How a three-helix minibinder meets an exposed phenylalanine on a DUF6876 domain

The most distinctive feature of this site is a phenylalanine in a loop of the target, its aromatic ring exposed to whatever docks there. The target is the DUF6876 domain-containing protein, and the binder is a 66-residue minibinder of three helices. Structures and binding effects alike are computed, the effects being a structure prediction model's own judgment of the interface; nothing here is measured.

Target sequence: MDNMLETAQFTGSQTFTRIGFNKSIMSEGVLYVAEKMKAFWLVQDVDLYVRELAKEGKNVNFIVCHVTPDGEGATMTFEDGNDEVLKTVNVSYTDFDFSRIKGEKLTVWVQPNEFGAYTIFLPSEY
Starting binder sequence: QTLEEVAEEYLSRAKDALEDMDDEEAEEVEEQLENMKKSRHSPEELAEALKILLSQLKEKKKKKKQ

This is the structural model for those sequences.
């Protein structure tokens, strides 16, 4: 608890940061996590897989992504707004320090944006 | 063809696609490729992620031609 990330301070976002080569964007709170945890890979993966879910015809109007430790890596689960798991992705290695996240579980929310891409943000920023 | 060979082929195709992108977009894709290689110790995991990325790069190239 003594080195926990202070994500509660992010209650909304005034600026957004581009993710990769398309028009997907992340909130200030997601950027804070990505910078502190060297976790830009995670944000890139969230965008990558939500786009694949949309291509598969899944309902991506609201996605909850949970990231939990799994051996030397992590498990990413993508749920719709009805708590149905749409996809589970295994990442075999990460140095992401889950002990700095409350409950050892990172949660981000994803919604489509007006540019045909996605906005990734913290639940506290809703 | 083994999953290792498929992953290497997809990686090669992704790097070729970088030559058609502007410098800022290419830098972002190269960082993403490096992150995928670091995080995916399984050839199957790497090949699946690269396949998805290649699909996105192909779609980007198609929109540029329109």
């Amino acid at each position: 608890m003594d080195n926990m990330l202070e994500t509660a301070q992010f209650t909304g976002s005034q600026t957004f940061t581009r993710i990769g080569f398309n028009k997907s964007i992340m909130s200030e709170g997601v950027l804070y996590v990505a910078e502190k945890m060297k976790a830009f890979w995670l944000v890139q993966d969230v965008d990558l897989y939500v786009r694949e879910l949309a291509k598969e015809g899944k309902n991506v109007n609201f996605i909850v992504c949970h990231v939990t430790p799994d051996g030397e890596g992590a498990t990413m689960t993508f749920e719709d707004g009805n708590d149905e798991v749409l996809k589970t992705v295994n990442v075999s290695y990460t140095d992401f320090d889950f002990s700095r996240i409350k409950g050892e579980k990172l949660t981000v929310w994803v919604q489509p944006n007006e540019f045909g891409a996605y906005t990734i943000f913290l639940p506290s920023e809703y | 063809q083994t999953l290792e060979e498929v992953a290497e082929e997809y990686l090669s195709r992704a790097k070729d696609a970088l030559e058609d992108m502007d410098d800022e977009e290419a830098e972002e894709v190269e960082e993403q490729l490096e992150n995928m290689k670091k995080s995916r110790h399984s050839p199957e995991e790497l090949a699946e992620a690269l396949k998805i990325l290649l699909s996105q790069l192909k779609e980007k190239k198609k929109k540029k031609k329109q």

The phenylalanine is the target's F21. Beside it lies a target helix offering W41, Q44, D45, L48, Y49 and R51, and beyond that an edge formed by N90, V91 and S92. In the starting design, helix 2 and helix 3 of the binder cover this surface, with the loop between them (S39 to H41) near target S92 and Y93. Each variant below is compared with the parent, the best design so far, and replaces it only if it ranks higher.

The first variant carries R13→E, a swap of positive for negative charge on binder helix 1. R13 has no steady contact with the target. The variant ranks higher than the starting design and becomes the parent. E13 touches nothing on the target either, so the contacts do not explain the gain.

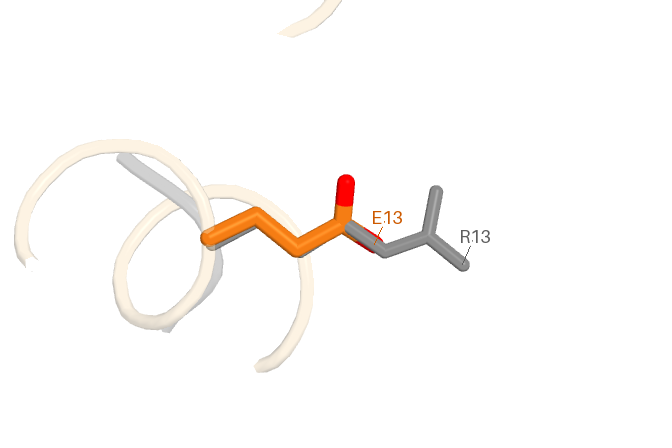
R13→E on the binder, with the old side chain in gray and the new one in orange; no target residue is close enough to be drawn. In every panel, a dashed line is a polar contact in that particular model; the discussion ignores those that don't recur across predictions.

Another variant combines E28→W in helix 2 with E45→V in helix 3. E28 packs against target G20, while the side chain of E45 hydrogen-bonds to S92 of the target, both to its backbone and to its side chain. The calculation strongly disfavors the pair, and the parent stays. The predicted pose is too uncertain to read new contacts. Valine cannot form the hydrogen bonds E45 makes, which may contribute, but W28 could also be at fault.

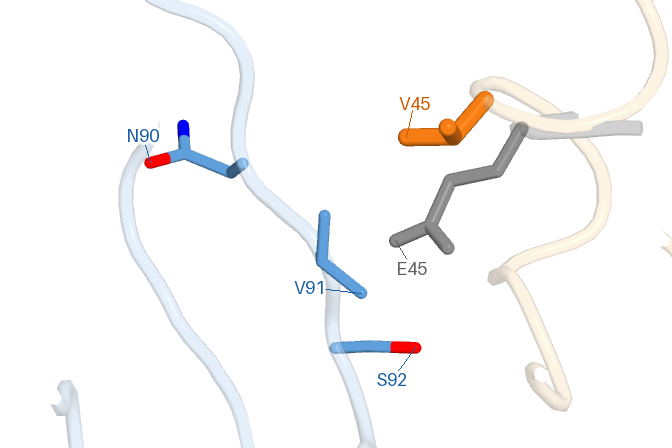
E45→V laid onto the earlier design's pose, near target N90, V91 and S92.

N35→F is tried alone. N35 sits in helix 2, packing on target W41 and hydrogen-bonding to target Q44. This variant ranks lower, so the parent is kept. F35 still packs on W41 but loses the bond to Q44, while binder S39 gives up its packing on W41 and gains hydrogen bonds with target S92 and Y93. Perhaps the bulky ring is simply too large for this spot.

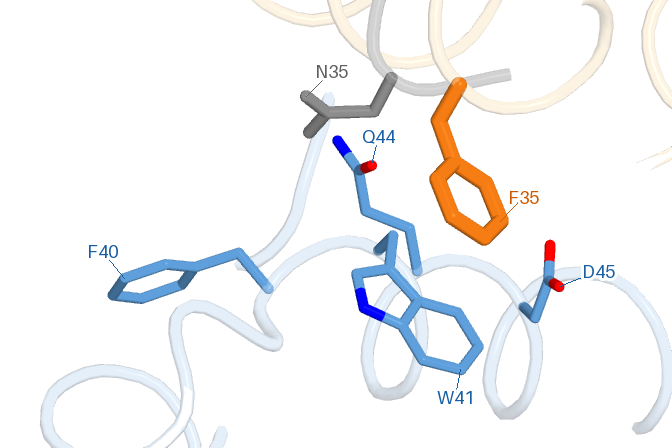
N35→F, with target F40, W41, Q44 and D45.

Two helix 2 mutations come next, E25→P and M36→F. E25 only grazes target F21; M36 packs on target L48. Together they are predicted to destabilize the complex severely, and the parent is unchanged. The binder shifts: F36 now reaches F21 as well as L48, and L18, Q32 and L33 move onto F21 while M21, E28 and V29 leave their contacts. The larger F36 may not fit the old arrangement, though P25 could equally be responsible.

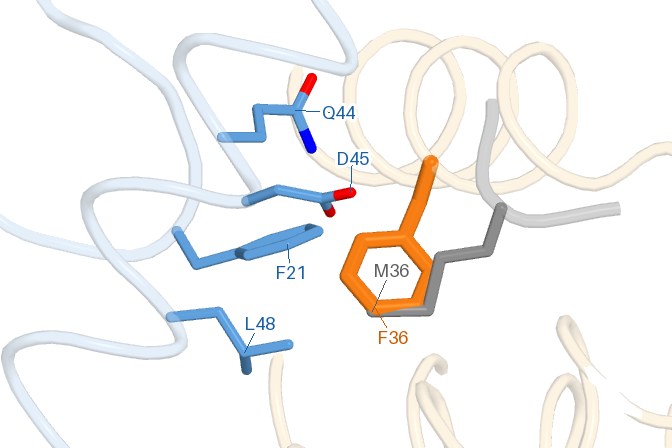
M36→F, with target F21, Q44, D45 and L48.

The following variant pairs E31→D in helix 2 with E45→L in helix 3. E31 lies at the margin, lightly touching target Q44, and E45 holds its hydrogen bonds to target S92. It ranks far below the parent, which remains. No reliable pose emerges, so the new contacts are unknown. Leucine, being nonpolar, cannot replace the bonds to S92; that is a plausible cause, not an isolated one.

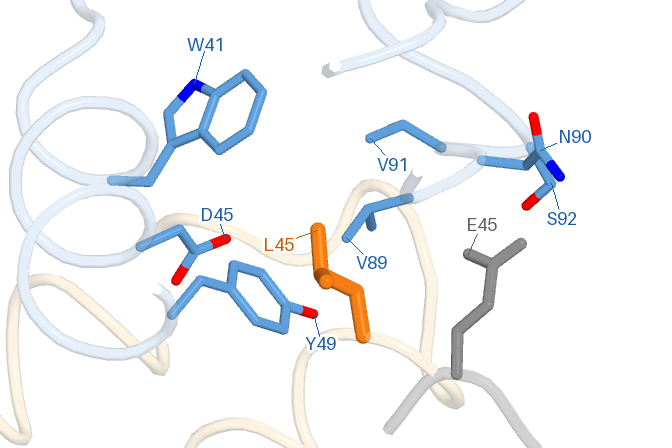
E45→L, with target W41, D45, Y49, V89, N90, V91 and S92.

L53→I and K60→E both fall on helix 3. L53 packs on target F21 and L48, and K60 lies against F21 farther along. The calculation disfavors this variant by a wide margin, leaving the parent in place. I53 makes only slight contact with F21 and L48, while E60 stays on F21. Elsewhere, N35 loses its bond to target Q44 and E45 its bond to the backbone of S92. Weaker nonpolar contact at 53 is a likely factor, but the charge reversal at 60 is not excluded.

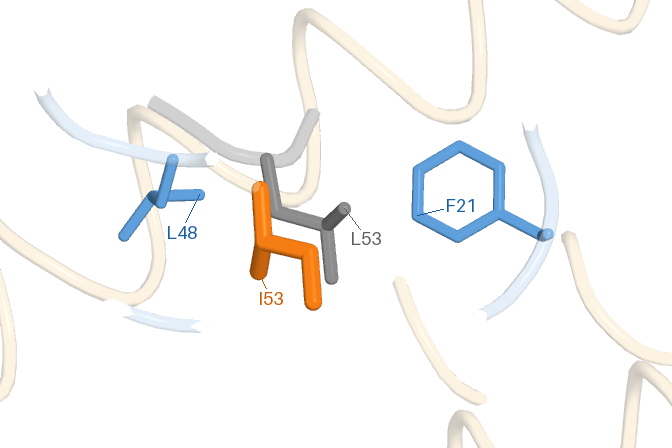
L53→I, with target F21 and L48.

L57→N is a single mutation in helix 3, where L57 packs on target F21. The complex is predicted to be greatly destabilized, and the parent carries on. The model settles on no dependable pose, so N57 cannot be assigned contacts. Since nothing else changes, the loss belongs to this mutation; the likely reason is that a polar amide is a poor partner for an aromatic ring.

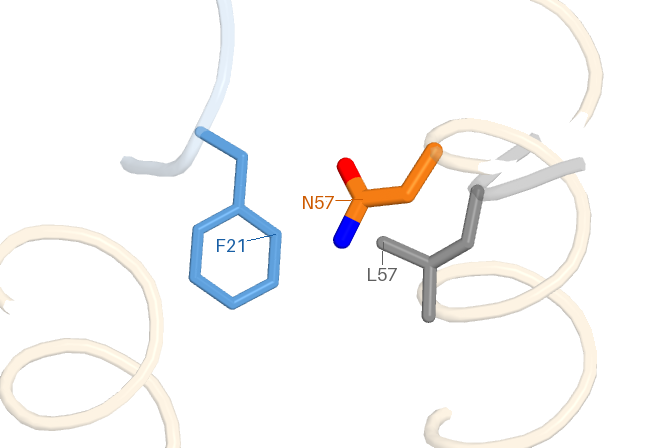
L57→N, with target F21.

The variant with Q32→I and K60→R changes one residue in helix 2 and one in helix 3. Q32 packs on target Q44, and K60 on target F21. Its rank falls far short of the parent's, which is retained. Yet I32 packs on both F21 and Q44, and R60 keeps both the positive charge and the contact with F21. M21 does leave F21 and L53 leaves L48, but these contacts do not clearly explain so large a drop.

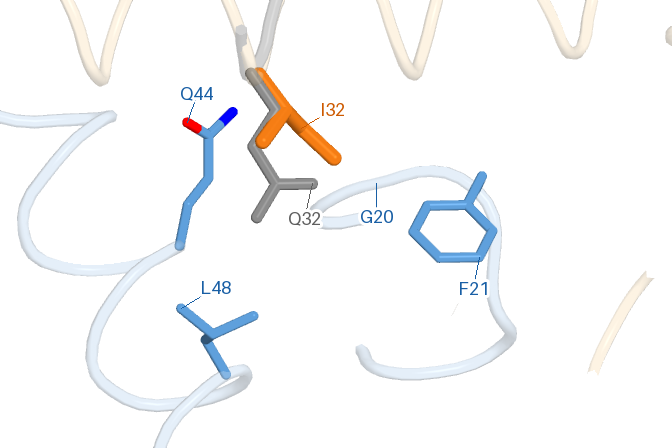
Q32→I, with target G20, F21, Q44 and L48.

K38→S, at the end of helix 2, is combined with A49→L in helix 3. K38 has no steady target contact, and the small A49 just brushes target L48 and Y49. The pair is favored by the calculation and becomes the new parent. S38 remains free of the target, while L49 packs on D45, L48 and Y49. Q32 also gains a side-chain hydrogen bond to the backbone of F21, although R40 loses its salt bridge to D45. The larger nonpolar side chain at 49 probably helps, but K38→S is not separated from it.

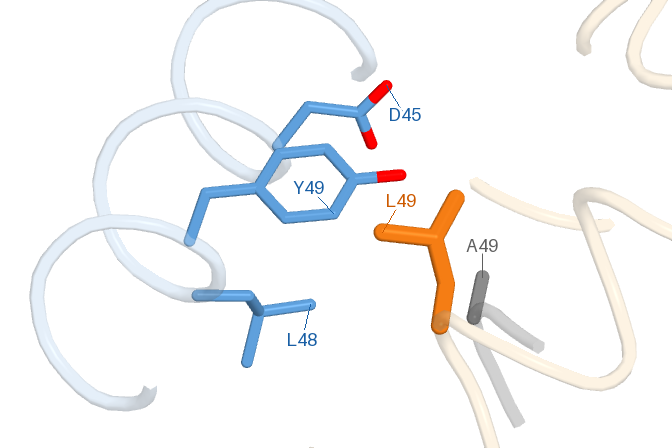
A49→L, with target D45, L48 and Y49.

E48→S and K63→E are both helix 3 mutations. E48 makes marginal contact with target Y49, and K63 makes none that lasts. The variant ranks level with the parent, so the parent is kept. Neither S48 nor E63 has a steady contact. With so little touching the target beforehand, a neutral result is unsurprising.

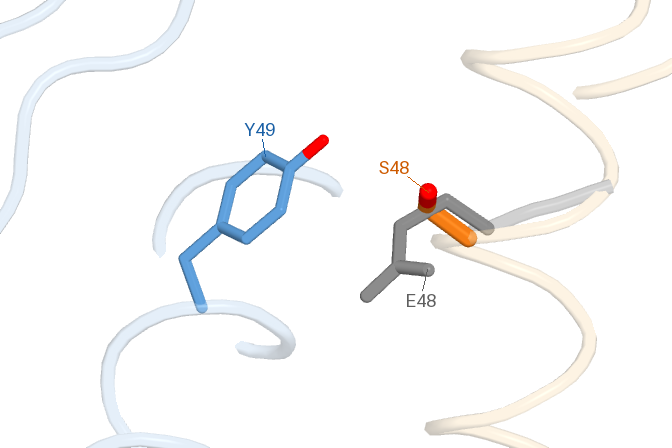
E48→S, with target Y49.

V29→A in helix 2 joins Q56→L in helix 3. V29 packs on target F21; Q56 packs on F21 and R51 and hydrogen-bonds to R51. A steep loss of stability is predicted, and the parent survives. A29 still touches F21, but L56 packs only on R51. Q32 also loses its bond to the F21 backbone. Leucine cannot hydrogen-bond to R51 through its side chain, which may matter, though the smaller A29 is not ruled out.

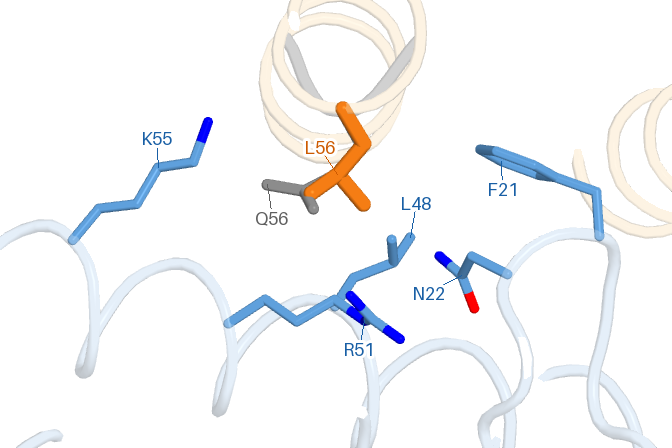
Q56→L, with target F21, N22, L48, R51 and K55.

H41→M, in the loop, is tested with L57→E in helix 3. H41 packs on target W41 and V91 and hydrogen-bonds to target D45, while L57 packs on F21. This variant ranks far lower, and the parent does not change. The pose is again too uncertain for new contacts to be read. A charged E57 is likely to suit the F21 ring poorly, in keeping with L57→N, but the part played by M41 is unknown.

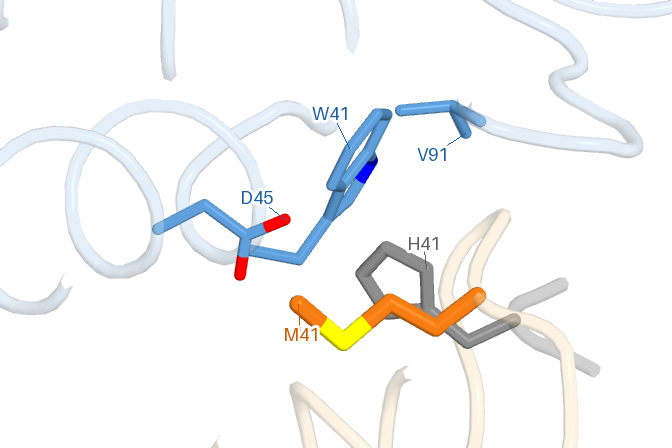
H41→M laid onto the earlier design's pose, near target W41, D45 and V91.

M21→L, in the loop before helix 2, accompanies N35→I within that helix. M21 packs on target F21, and N35 hydrogen-bonds to target Q44. The pair is predicted to stabilize the complex and takes over as parent. L21 has no steady target contact, whereas I35 packs on F40, W41 and Q44. Nonpolar contact with the two aromatic residues is a reasonable explanation, although the mutations are not tested apart.

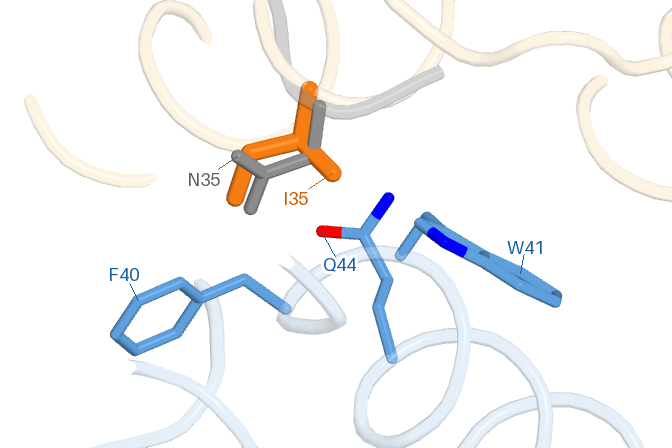
N35→I, with target F40, W41 and Q44.

Helix 3 receives K51→E and L53→V. K51 has no steady target contact, while L53 packs on target F21. The calculation heavily disfavors the variant, so the parent stands. E51 touches nothing; V53 packs on L48 instead of F21. Q32 loses both its side-chain bond to the F21 backbone and its own backbone's bond to Q44. Valine is smaller than leucine and may fill the space by F21 less well, with K51→E still a possible contributor.

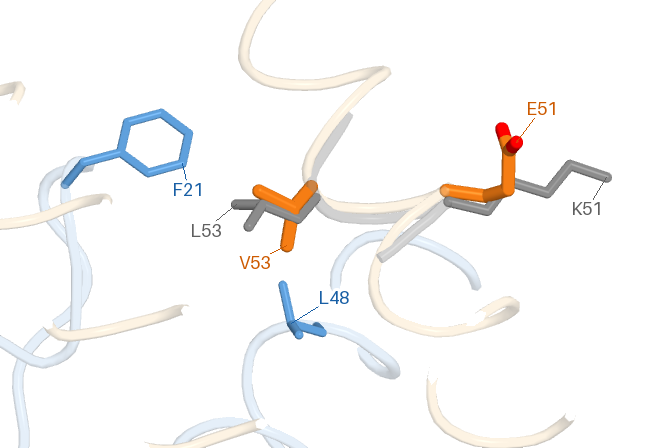
L53→V and K51→E, with target F21 and L48.

Two helix 2 mutations, Q32→I and I35→N, are made together. Q32 packs on target G20 and Q44, its side chain bonding to the F21 backbone and its backbone to Q44; I35 packs on F40, W41 and Q44. The result is about even, and the parent is retained. I32 packs on G20, F21 and Q44 and keeps the backbone bond, while N35 packs on and hydrogen-bonds to Q44 alone. Gains and losses may offset one another.

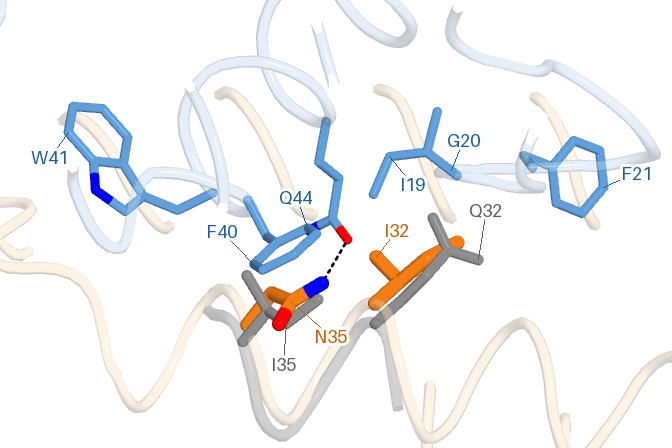
Q32→I and I35→N, with target I19, G20, F21, F40, W41 and Q44.

E45→D and K51→E again alter helix 3. E45 packs on target V91 and makes its two side-chain hydrogen bonds to S92; K51 has no steady contact. The variant is placed far below the parent, which holds. D45 lies only loosely against N90, V91 and S92, without those bonds, and E51 touches nothing. Aspartate has the same charge but is shorter, which probably costs the contact, though K51→E is present too.

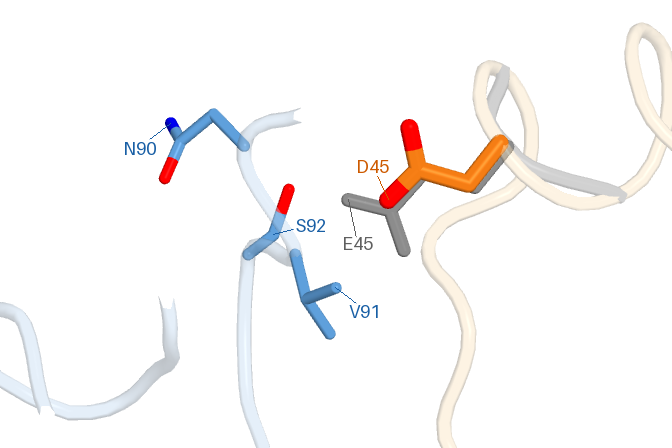
E45→D, with target N90, V91 and S92.

I52→V and K60→Y lie on helix 3. I52 packs on target L48, Y49 and E52, and K60 on F21. This variant is disfavored by the calculation, and the parent remains. V52 keeps L48 and E52 but loses Y49, while Y60 still packs on F21. Q56 also loses its hydrogen bond to R51. The smaller valine may account for part of the loss, but the two mutations are not separated.

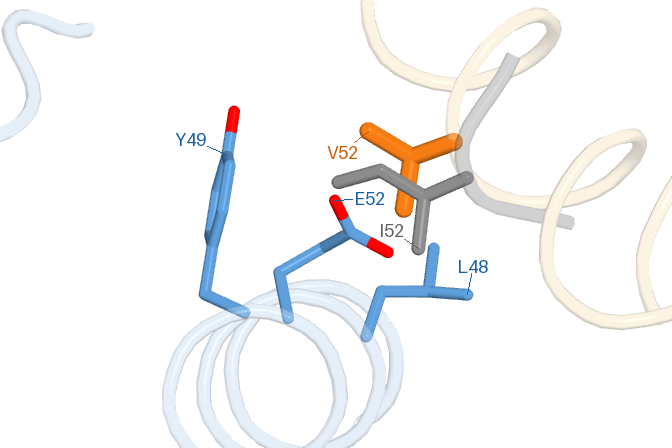
I52→V, with target L48, Y49 and E52.

The best design overall is therefore the parent established by M21→L with N35→I. It carries R13→E, M21→L, N35→I, K38→S and A49→L, and it ranks far higher than the starting design, with a confidently predicted interface.

Final binder sequence: QTLEEVAEEYLSEAKDALEDLDDEEAEEVEEQLEIMKSSRHSPEELAELLKILLSQLKEKKKKKKQ

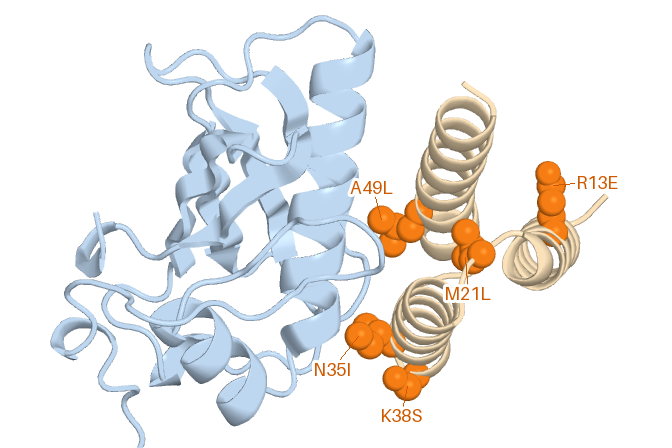
The whole final complex, target in pale blue and binder in pale orange, with the side chains that differ from the start as orange spheres.

What the predictions favor is, first, a nonpolar cover for the target's F21. L57 is the clearest case: asparagine alone brings a large loss, and glutamate fails in a pair. L53 also looks worth keeping, since isoleucine and valine both do badly there, each alongside another mutation. Position 35 faces target W41 and Q44. Isoleucine appears in a favored pair and asparagine is workable, but phenylalanine ranks lower on its own, so a moderate side chain seems safer than a large ring.

On the target helix, leucine at 49 and isoleucine at 52 give nonpolar contact with L48 and Y49, and Q56 adds a hydrogen bond to R51. The support for all three comes from paired mutations. At the S92 edge, position 45 seems to need glutamate's length as well as its hydrogen bonding: valine, leucine and aspartate all accompany large losses, though never alone. H41 is best left in place until it is tested separately.

The things to avoid are polar or charged residues at 57, shortened or nonpolar replacements for E45, and a bulky ring at 35. Caution also suits K51→E, present in two strongly disfavored pairs, and changes at K60, whose three replacements all sit in losing pairs that never isolate it. Q32→I remains unsettled, with one large loss and one even result in different company. Finally, R13→E is a reminder that a residue far from the target can shift the prediction for reasons the contacts do not show.